# Nanobody design against a GYD family protein

The starting design is a 120-residue nanobody (VHH) that sits against a helical face of a GYD family protein, using all three of its CDR loops. All structures and binding effects described here come from computation, not from experiment.

Target sequence: MTTYIVLLNYTQQGMQKIKESPARLDAAKKAFKAMGAELKEWYLVRGQYDAIVIAEAPNDKIAAKLALSIGAKGDIRTETLRAFTEDEYREIIAGVKVEIL

Starting design: QVQLQESGGGLVQPGGSLRLSCAASGLDLIIIAMSWYRQAPGKERELVATTIAGYDITQYADSVKGRFTISRDNAKNTVSLQMNSLKPEDTAVYYCNLEGDRDLGPEEYWGQGTQVTVSS

The predicted pose of the binder on its target:
Amino acid sequence: MTTYIVLLNYTQQGMQKIKESPARLDAAKKAFKAMGAELKEWYLVRGQYDAIVIAEAPNDKIAAKLALSIGAKGDIRTETLRAFTEDEYREIIAGVKVEIL
Amino acid sequence: QVQLQESGGGLVQPGGSLRLSCAASGLDLIIIAMSWYRQAPGKERELVATTIAGYDITQYADSVKGRFTISRDNAKNTVSLQMNSLKPEDTAVYYCNLEGDRDLGPEEYWGQGTQVTVSS
Repeated sequence: MTTYIVLLNYTQQGMQKIKESPARLDAAKKAFKAMGAELKEWYLVRGQYDAIVIAEAPNDKIAAKLALSIGAKGDIRTETLRAFTEDEYREIIAGVKVEIL
Repeated sequence: QVQLQESGGGLVQPGGSLRLSCAASGLDLIIIAMSWYRQAPGKERELVATTIAGYDITQYADSVKGRFTISRDNAKNTVSLQMNSLKPEDTAVYYCNLEGDRDLGPEEYWGQGTQVTVSS
């Protein structure tokens, strides 16, 4: 399972239909599980982005399919970050070799 | 008020086919998913198939994959289950389920069920 952080903005169309957003989130959660993924956390945020999602998916192809399926409706635009957990980060750093000359 | 009406159940021989239909009416919410469940005598209700609103995604229980097909007609708010190559083990009451979203979160609705019997 790979971790993704999804940064999300509502489009103008999405804002016009904002009352439908919670239902679309609930459907997205089911779509994630149907593809072996999980939408783990959702945050409505105020700033450069409108929402942040923490998700897990088996691989990048599945993550890409979900992101495109959600975005194709035109209600949101996403930027997806492939994230490493703290444990993965520690393992990555442990594998970095530094030679002292 | 949301109401679900199943139809298409009946008695069929092993290897036969049935098509179940579920019509939803009184929809005052946004549909999240529509599903078929079944409950055999002495067993717990189990998920058979699901279709997710807004996605071209379907899910099936392993026991029915390749034999059953769920489909949805959004214009009629109807979900159907095509059941092919029926086995005695498919004998159950089949329930339509609708998950819909209101202001306070998702809610589930159930039909009264339709009997499917597969026997010689």

Residues are numbered sequentially along each chain, not by an antibody scheme. In CDR1, the binder's Ile30 rests on target Glu20 and Ala23, Ile32 on target Asp26, Ala27 and Lys30, and Ala33 on target Lys30. In CDR2, Ile52, Tyr55, Ile57 and Gln59 cover a largely nonpolar surface that includes target Ala27, Ala28, Ala31, Ala34, Met35 and Ile70, while the Gly54 backbone hydrogen-bonds to target Lys73. In CDR3, Glu99 forms a salt bridge with target Lys30, and Asp101 lies on target Ala23, near the like charge of target Asp26.

Each step makes substitutions in the binder and is compared with the parent, the best design up to that point.

## 1. I30Y/L104G

The binder's Ile30 touches target Glu20 and Ala23, while Leu104 in CDR3 has no lasting contact with the target. The variant is a better predicted binder and becomes the parent.

Tyr30 keeps the isoleucine's contacts and also reaches target Arg24, although binder Tyr55 leaves target Ala28. Gly104 stays clear of the target. An aromatic ring can lie along the long side chains of glutamate and arginine, which may explain the gain, but this step cannot separate the two substitutions.

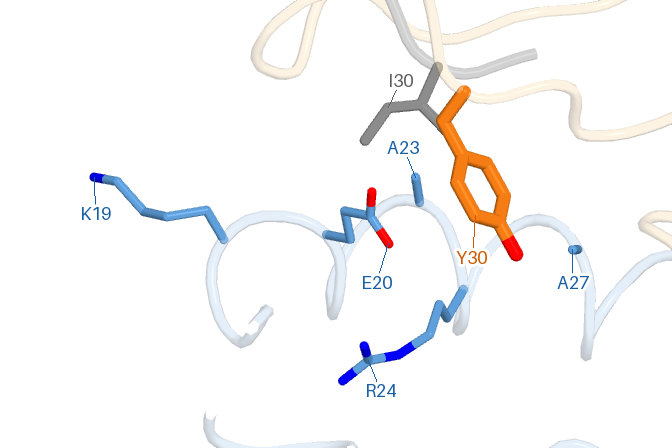
I30Y near target Lys19, Glu20, Ala23, Arg24 and Ala27, with the old side chain in gray, the new one in orange and target residues in blue. Dashes in these pictures mark polar contacts in a single prediction; the text goes by what most predictions agree on, which may be fewer bonds.

## 2. Y30I/E107K

The parent's Tyr30 covers target Glu20, Ala23 and Arg24, and its Glu107 in CDR3 makes no consistent contact. The predicted effect is negative, so the parent stays.

Ile30 falls short of Arg24, and Lys107 finds no partner. In CDR2, Tyr55 gains target Ala28 and Ser69 while Ile57 loses Ser69. Reduced coverage at position 30 is a plausible cause, though the charge reversal could contribute.

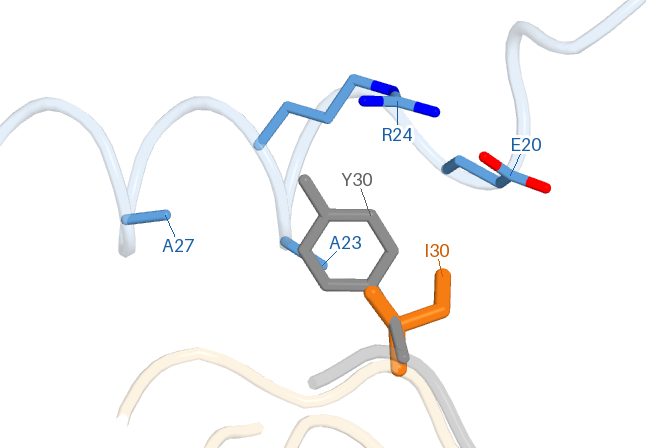
Y30I beside target Glu20, Ala23, Arg24 and Ala27.

## 3. I32W/E99Y

Binder Ile32 lies against target Asp26, Ala27 and Lys30, and binder Glu99 pairs with that same lysine. Together the substitutions are predicted to be strongly deleterious, and neither is kept.

The variant has no reliable placement on the target. Tryptophan may be too bulky for the space against the helix, and tyrosine lacks the charge for a salt bridge. Either could be responsible.

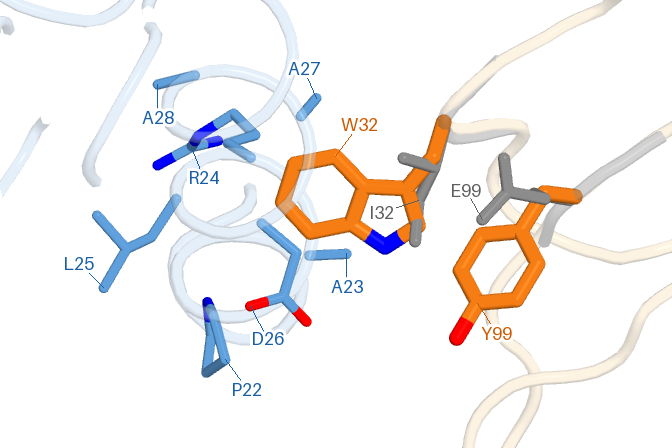
I32W/E99Y overlaid on the parent's pose, with the target stretch from Pro22 to Ala28.

## 4. I32N

Only binder Ile32 changes, at its seat on target Asp26, Ala27 and Lys30. The result is a much poorer predicted binder and is discarded.

No convincing complex emerges. Asparagine is close to isoleucine in size but polar, which suggests that the site needs a hydrophobic side chain to cover Ala27 and the carbon chain of Lys30.

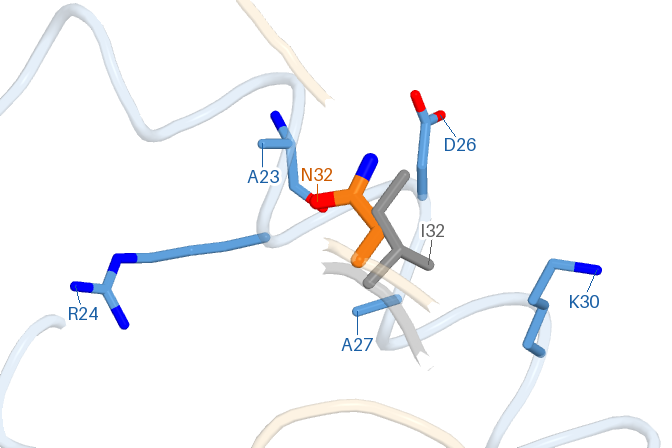
I32N among target Ala23, Arg24, Asp26, Ala27 and Lys30.

## 5. Y30T/Y55K

Two binder tyrosines are replaced: Tyr30, on target Glu20, Ala23 and Arg24, and Tyr55, on target Ala27, Ala31, Ile70 and Lys73. The predicted effect is strongly negative, and the parent is retained.

The binding geometry becomes uncertain. Threonine has much less reach than tyrosine, and Lys55 would bring a positive charge to a nonpolar patch bordered by target Lys73. Both could plausibly do harm.

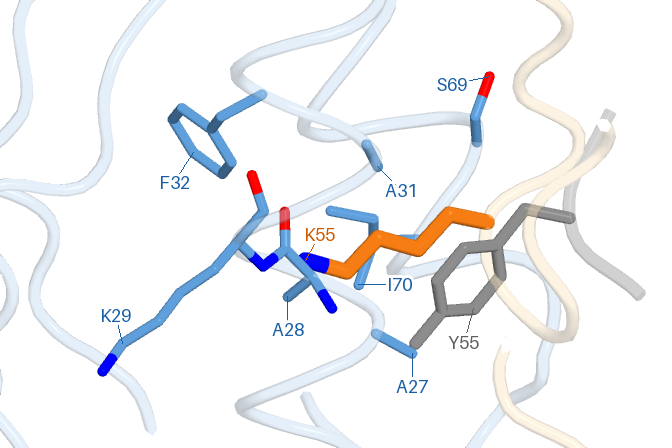
Y55K superimposed on the parent's pose, near target Ala27, Ala28, Ala31, Ser69 and Ile70.

## 6. I32K/I57L

Binder Ile32 contacts target Asp26, Ala27 and Lys30, while binder Ile57 contacts target Ala31, Met35 and Ser69. This pair gives a far poorer predicted binder and is dropped.

The model cannot place it with confidence. Lys32 might in principle pair with Asp26, but it would also put a charge over Ala27 and beside Lys30. It is a likelier cause than the conservative leucine substitution, although neither is isolated.

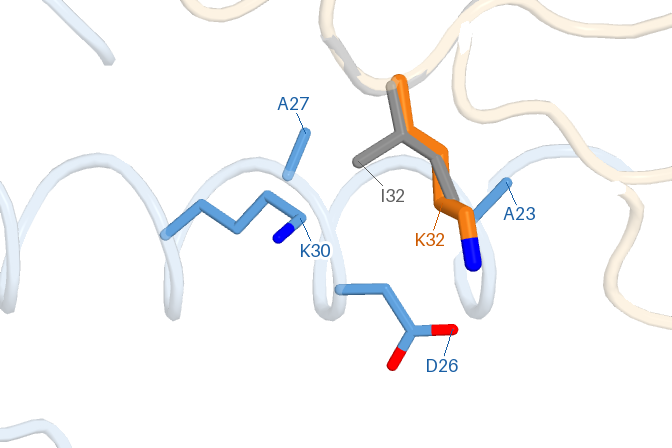
I32K overlaid on the parent's pose, with target Ala23, Asp26, Ala27 and Lys30.

## 7. Y30F/I52T

The binder's Tyr30 rests on target Glu20, Ala23 and Arg24, and its Ile52 on target Ala27, Lys30 and Ala31. The combination is predicted to be highly deleterious and is not carried forward.

There is no dependable pose to inspect. Phe30 keeps the ring and loses only the hydroxyl, whereas Thr52 is smaller and more polar in the middle of a hydrophobic contact. That points tentatively to position 52, without clearing position 30.

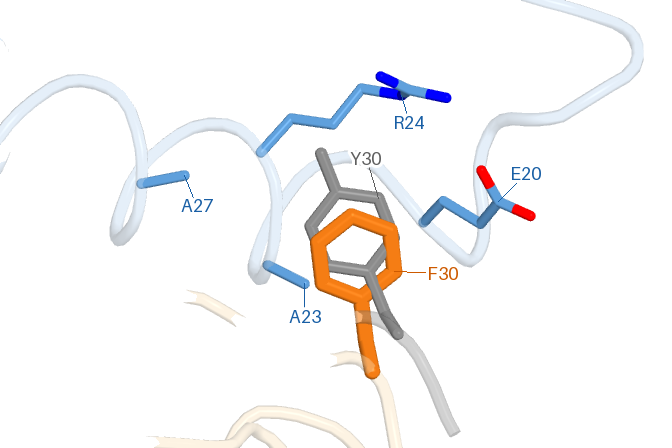
Y30F next to target Glu20, Ala23, Arg24 and Ala27.

## 8. I57L/D101E

Binder Ile57 touches target Ala31, Met35 and Ser69, and binder Asp101 sits on target Ala23, close to Asp26. The substitutions are predicted to be roughly neutral, and the parent stands.

Leu57 keeps Ala31 and Met35, while Ser69 passes to binder Tyr55 and binder Ile52 loses target Ala27. Glu101 still touches Ala23 and still lies near the negative charge of Asp26. Each substitution preserves the original chemistry, which probably explains why so little changes.

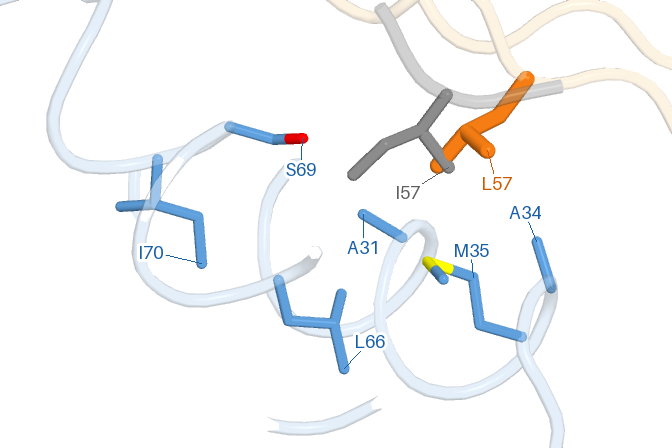
I57L with target Ala31, Ala34, Met35, Leu66, Ser69 and Ile70.

## 9. Y30I

Binder Tyr30, which lies over target Glu20, Ala23 and Arg24, returns to isoleucine with no other substitution. The variant is a poorer predicted binder, so tyrosine stays.

The Arg24 contact at position 30 disappears again. Binder Tyr55 shifts, gaining target Ala28 and a hydrogen bond to the Arg24 backbone but losing target Ala31, and binder Ile57 leaves target Ser69. With Gly104 present in both designs, this comparison isolates the advantage of tyrosine over isoleucine, probably its broader coverage of the helix.

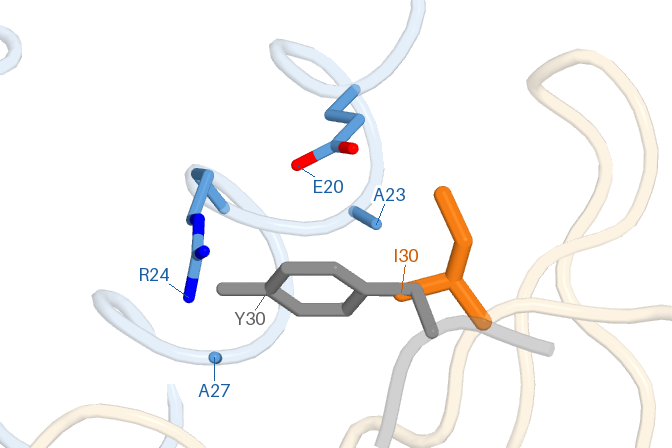
Y30I against target Glu20, Ala23, Arg24 and Ala27.

## 10. E99R

The binder's Glu99 forms the salt bridge with target Lys30. Reversing its charge has a large negative predicted effect, and glutamate is kept.

The variant lacks a well-defined position on the target. Arginine would replace an attraction to Lys30 with a repulsion. Together with the tyrosine in step 3, this suggests that the position needs a negative charge.

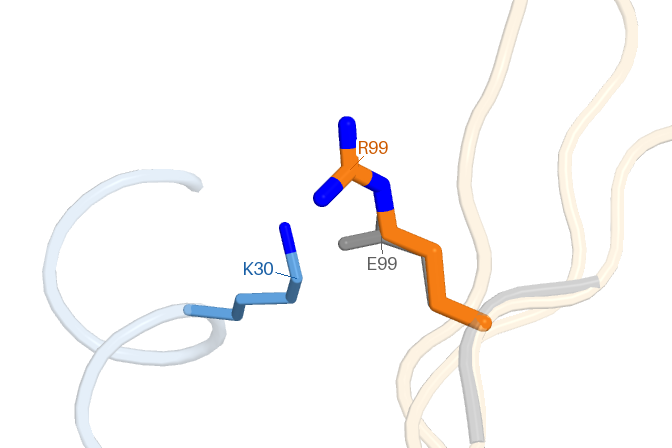
E99R laid over the parent's pose, beside target Lys30.

## 11. I52V/I57L

Binder Ile52 meets target Ala27, Lys30 and Ala31, and binder Ile57 meets target Ala31, Met35 and Ser69. The pair is predicted to be deleterious and is set aside.

Val52 holds Ala27 and Lys30 but no longer reaches Ala31. Leu57 behaves as in step 8, giving up Ser69 to binder Tyr55. Since leucine was tolerated in that variant, the shorter side chain at 52 is the likelier cause.

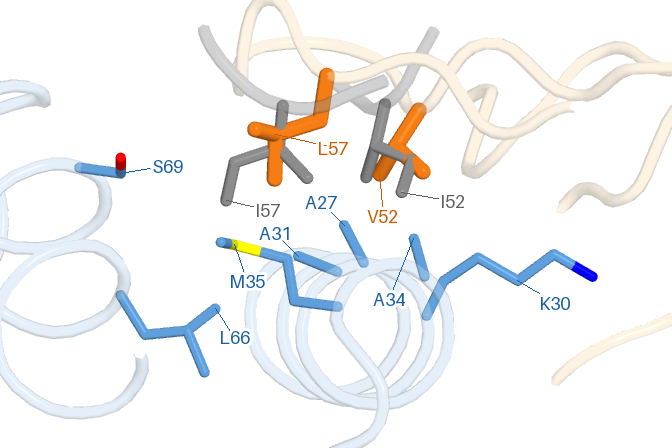
I52V/I57L near target Ala27, Lys30, Ala31, Ala34, Met35 and Ser69.

## 12. I32V/I57R

The binder's Ile32 covers target Asp26, Ala27 and Lys30, and its Ile57 covers target Ala31, Met35 and Ser69. A much poorer predicted binder results, leaving the parent in place.

The modelled complex is too uncertain to give contacts. Valine may underfill the site at 32, and arginine brings a charge to the nonpolar surface at 57. The result does not show whether valine alone would be tolerated.

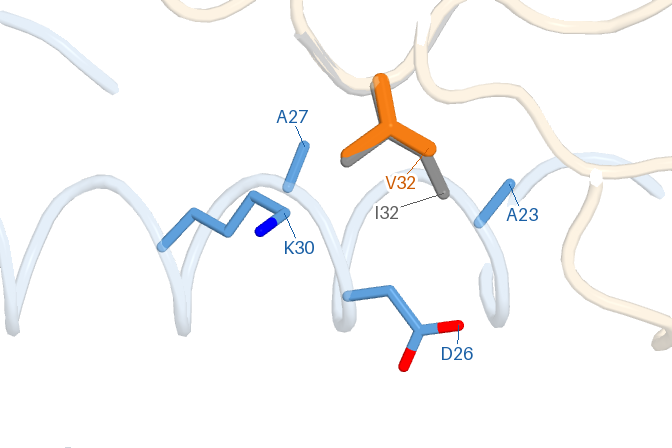
I32V superimposed on the parent's pose, with target Ala23, Asp26, Ala27 and Lys30.

## 13. Y55D

Binder Tyr55 spans target Ala27, Ala31, Ile70 and Lys73. Aspartate here is predicted to be severely deleterious and is rejected.

No trustworthy pose remains. Any attraction to Lys73 apparently cannot make up for removing the ring and placing a carboxylate against alanine and isoleucine.

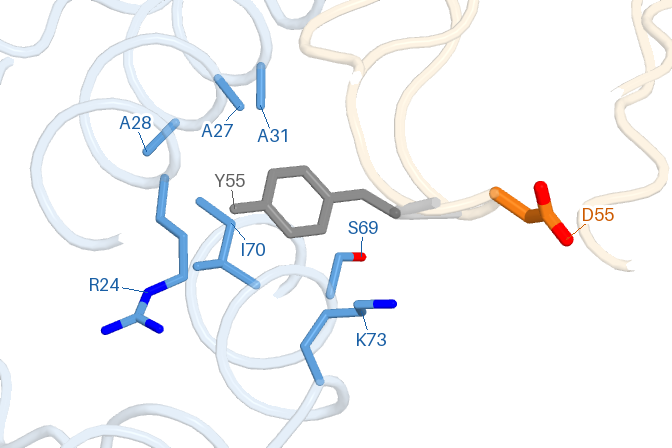
Y55D overlaid on the parent's pose, among target Ala27, Ala28, Ala31, Ile70 and Lys73.

## 14. I32Y/A53D

Binder Ile32 sits on target Asp26, Ala27 and Lys30, while binder Ala53 only grazes target Ala27 and Lys73. The predicted effect is strongly negative, and both original residues stay.

The nanobody has no clear placement. Tyrosine, like tryptophan before it, may crowd position 32, and Asp53 adds a charge at the edge of the hydrophobic contact. Their contributions cannot be separated.

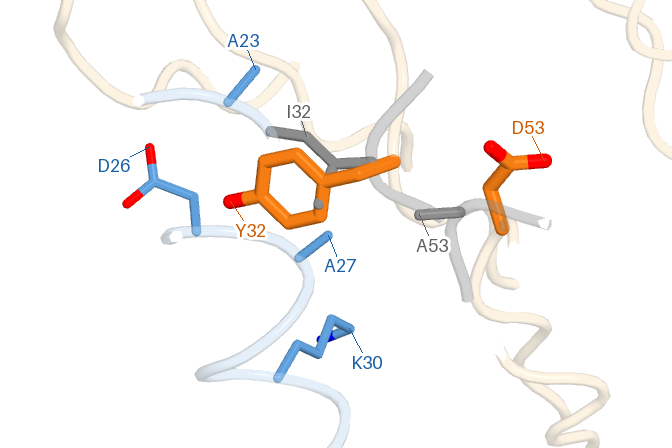
I32Y beside target Ala23, Asp26, Ala27 and Lys30.

## 15. A33D/Y55I

The parent's Ala33 lightly touches target Lys30, and its Tyr55 lies across target Ala27, Ala31, Ile70 and Lys73. This variant is a far poorer predicted binder and goes no further.

Its pose is unresolved. Isoleucine is hydrophobic but lacks the broad, flat face of a ring. Asp33 could be attracted to Lys30, yet it might also crowd binder Glu99, which already pairs with that lysine. Either substitution may account for the loss.

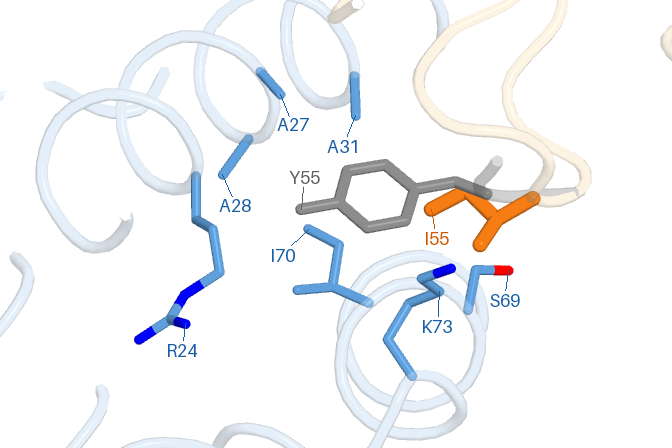
Y55I laid over the parent's pose, near target Ala27, Ala28, Ala31, Ile70 and Lys73.

## 16. Y55Q

Glutamine replaces binder Tyr55 on the patch formed by target Ala27, Ala31, Ile70 and Lys73. The substitution has a large negative predicted effect, so the parent is unchanged.

The model again finds no credible arrangement. Glutamine is uncharged and can form hydrogen bonds, so the tyrosine's value probably lies in the packing of its ring more than in its polarity.

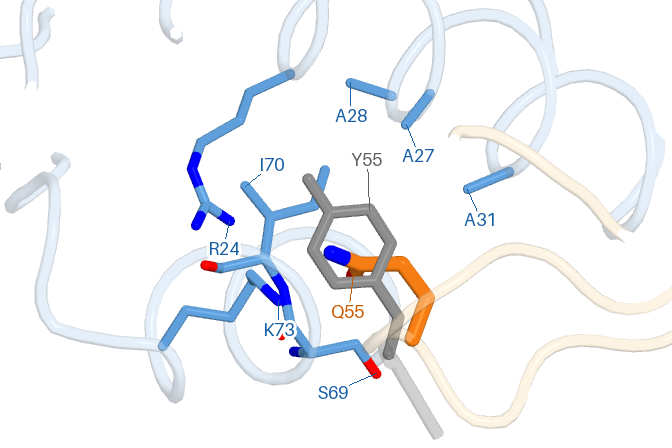
Y55Q with target Arg24, Ala27, Ala28, Ala31, Ile70 and Lys73.

## 17. I32E/Q59H

Binder Ile32 contacts target Asp26, Ala27 and Lys30, and binder Gln59 contacts target Ala34. The two substitutions are predicted to be highly deleterious and are not kept.

The complex cannot be modelled with confidence. Glu32 would give up hydrophobic packing and sit near the like charge of Asp26, in keeping with the other polar residues tried there. The effect of His59 alone is unknown.

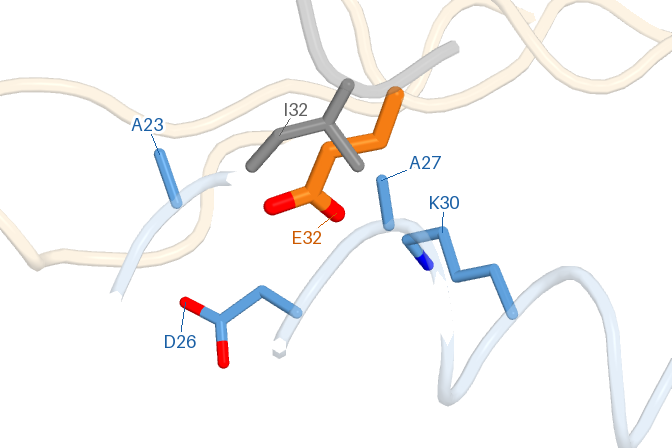
I32E near target Ala23, Asp26, Ala27 and Lys30.

## 18. Y55F/I57F

In CDR2, Tyr55 touches target Ala27, Ala31, Ile70 and Lys73, and Ile57 touches target Ala31, Met35 and Ser69. The double substitution is predicted to be beneficial, and the variant becomes the parent.

Phe55 lies on Ala27, Ala28, Ala31, Ser69 and Ile70, and Phe57 on Ala31 and Ala34. CDR1 also adjusts: Tyr30 trades target Arg24 for Lys19, the backbone of binder Ile31 hydrogen-bonds to Arg24, and Ile32 gains target Ala23. Small alanine side chains leave a shallow nonpolar surface that flat rings probably cover well. The tyrosine hydroxyl appears dispensable, though neither phenylalanine can be credited alone.

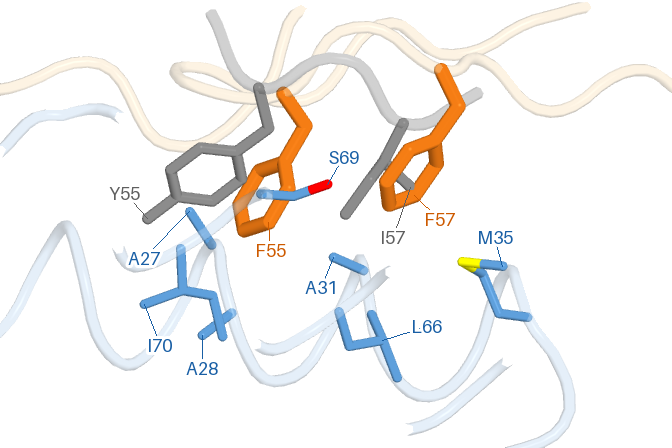
Y55F/I57F against target Ala27, Ala28, Ala31, Met35, Ser69 and Ile70.

## 19. P106K

Pro106 in the binder's CDR3 makes only marginal contact with target Asp26. Lysine gives a better predicted binder and is carried forward.

The contact with Asp26 remains marginal, so it does not explain the gain. A positive charge near this acidic residue might help, as might a change in loop shape once proline is removed.

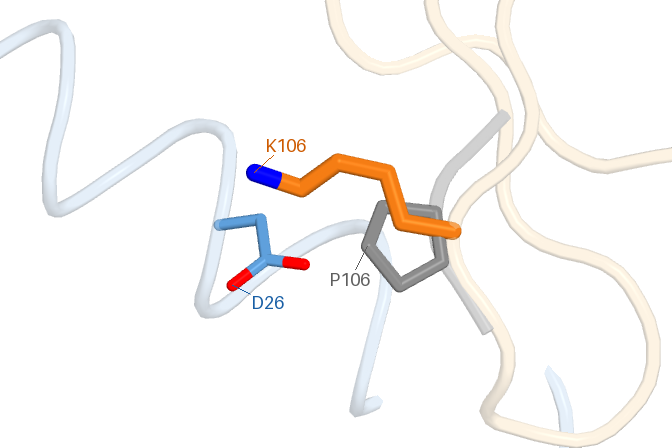
P106K near target Asp26.

## The final design

The best design overall is the variant from step 19, carrying I30Y/Y55F/I57F/L104G/P106K. It is a much better predicted binder than the starting design, with moderate confidence in the modelled interface.

Final design: QVQLQESGGGLVQPGGSLRLSCAASGLDLYIIAMSWYRQAPGKERELVATTIAGFDFTQYADSVKGRFTISRDNAKNTVSLQMNSLKPEDTAVYYCNLEGDRDGGKEEYWGQGTQVTVSS

In this model, binder Phe57 rests on target Ala31, Met35 and Lys65, and the backbone of binder Ala53 hydrogen-bonds to target Arg24. Binder Asp103 forms a salt bridge with target Lys19, while binder Asp101 remains near the like charge of target Asp26.

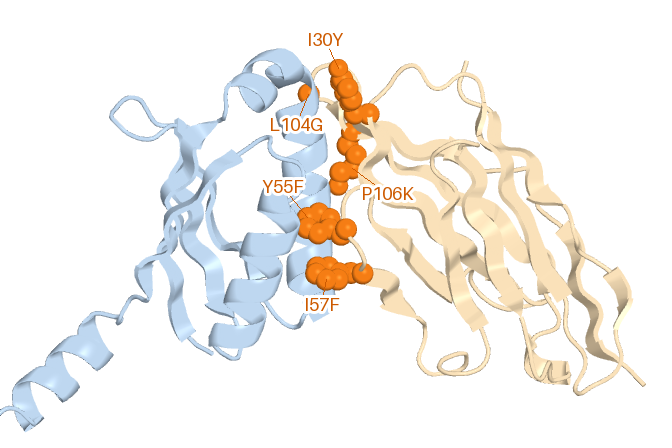
The whole final complex, with the target in pale blue, the binder in pale orange and side chains that differ from the start as orange spheres.

## What this target wants from a binder

The predictions favor close hydrophobic coverage of the alanine-rich helical face, carried mainly by binder positions 32, 52 and 55. Isoleucine is preferred at 32 and 52, over target Ala27 and Lys30. Position 55 appears to need an aromatic ring reaching toward target Ile70, and phenylalanines at 55 and 57 are the best pairing tried.

Around this core, the predictions favor tyrosine over isoleucine at binder position 30, and an acidic residue at 99 to pair with target Lys30. Lysine is preferred to proline at 106 for reasons that remain unclear, while Gly104 has no demonstrated benefit of its own.

The clearest things to avoid are asparagine at 32, aspartate or glutamine at 55, and arginine at 99, each predicted to be strongly deleterious alone. Other polar, bulkier or smaller residues at 32, and smaller ones at 52, also look unfavorable, although that evidence comes only from paired substitutions.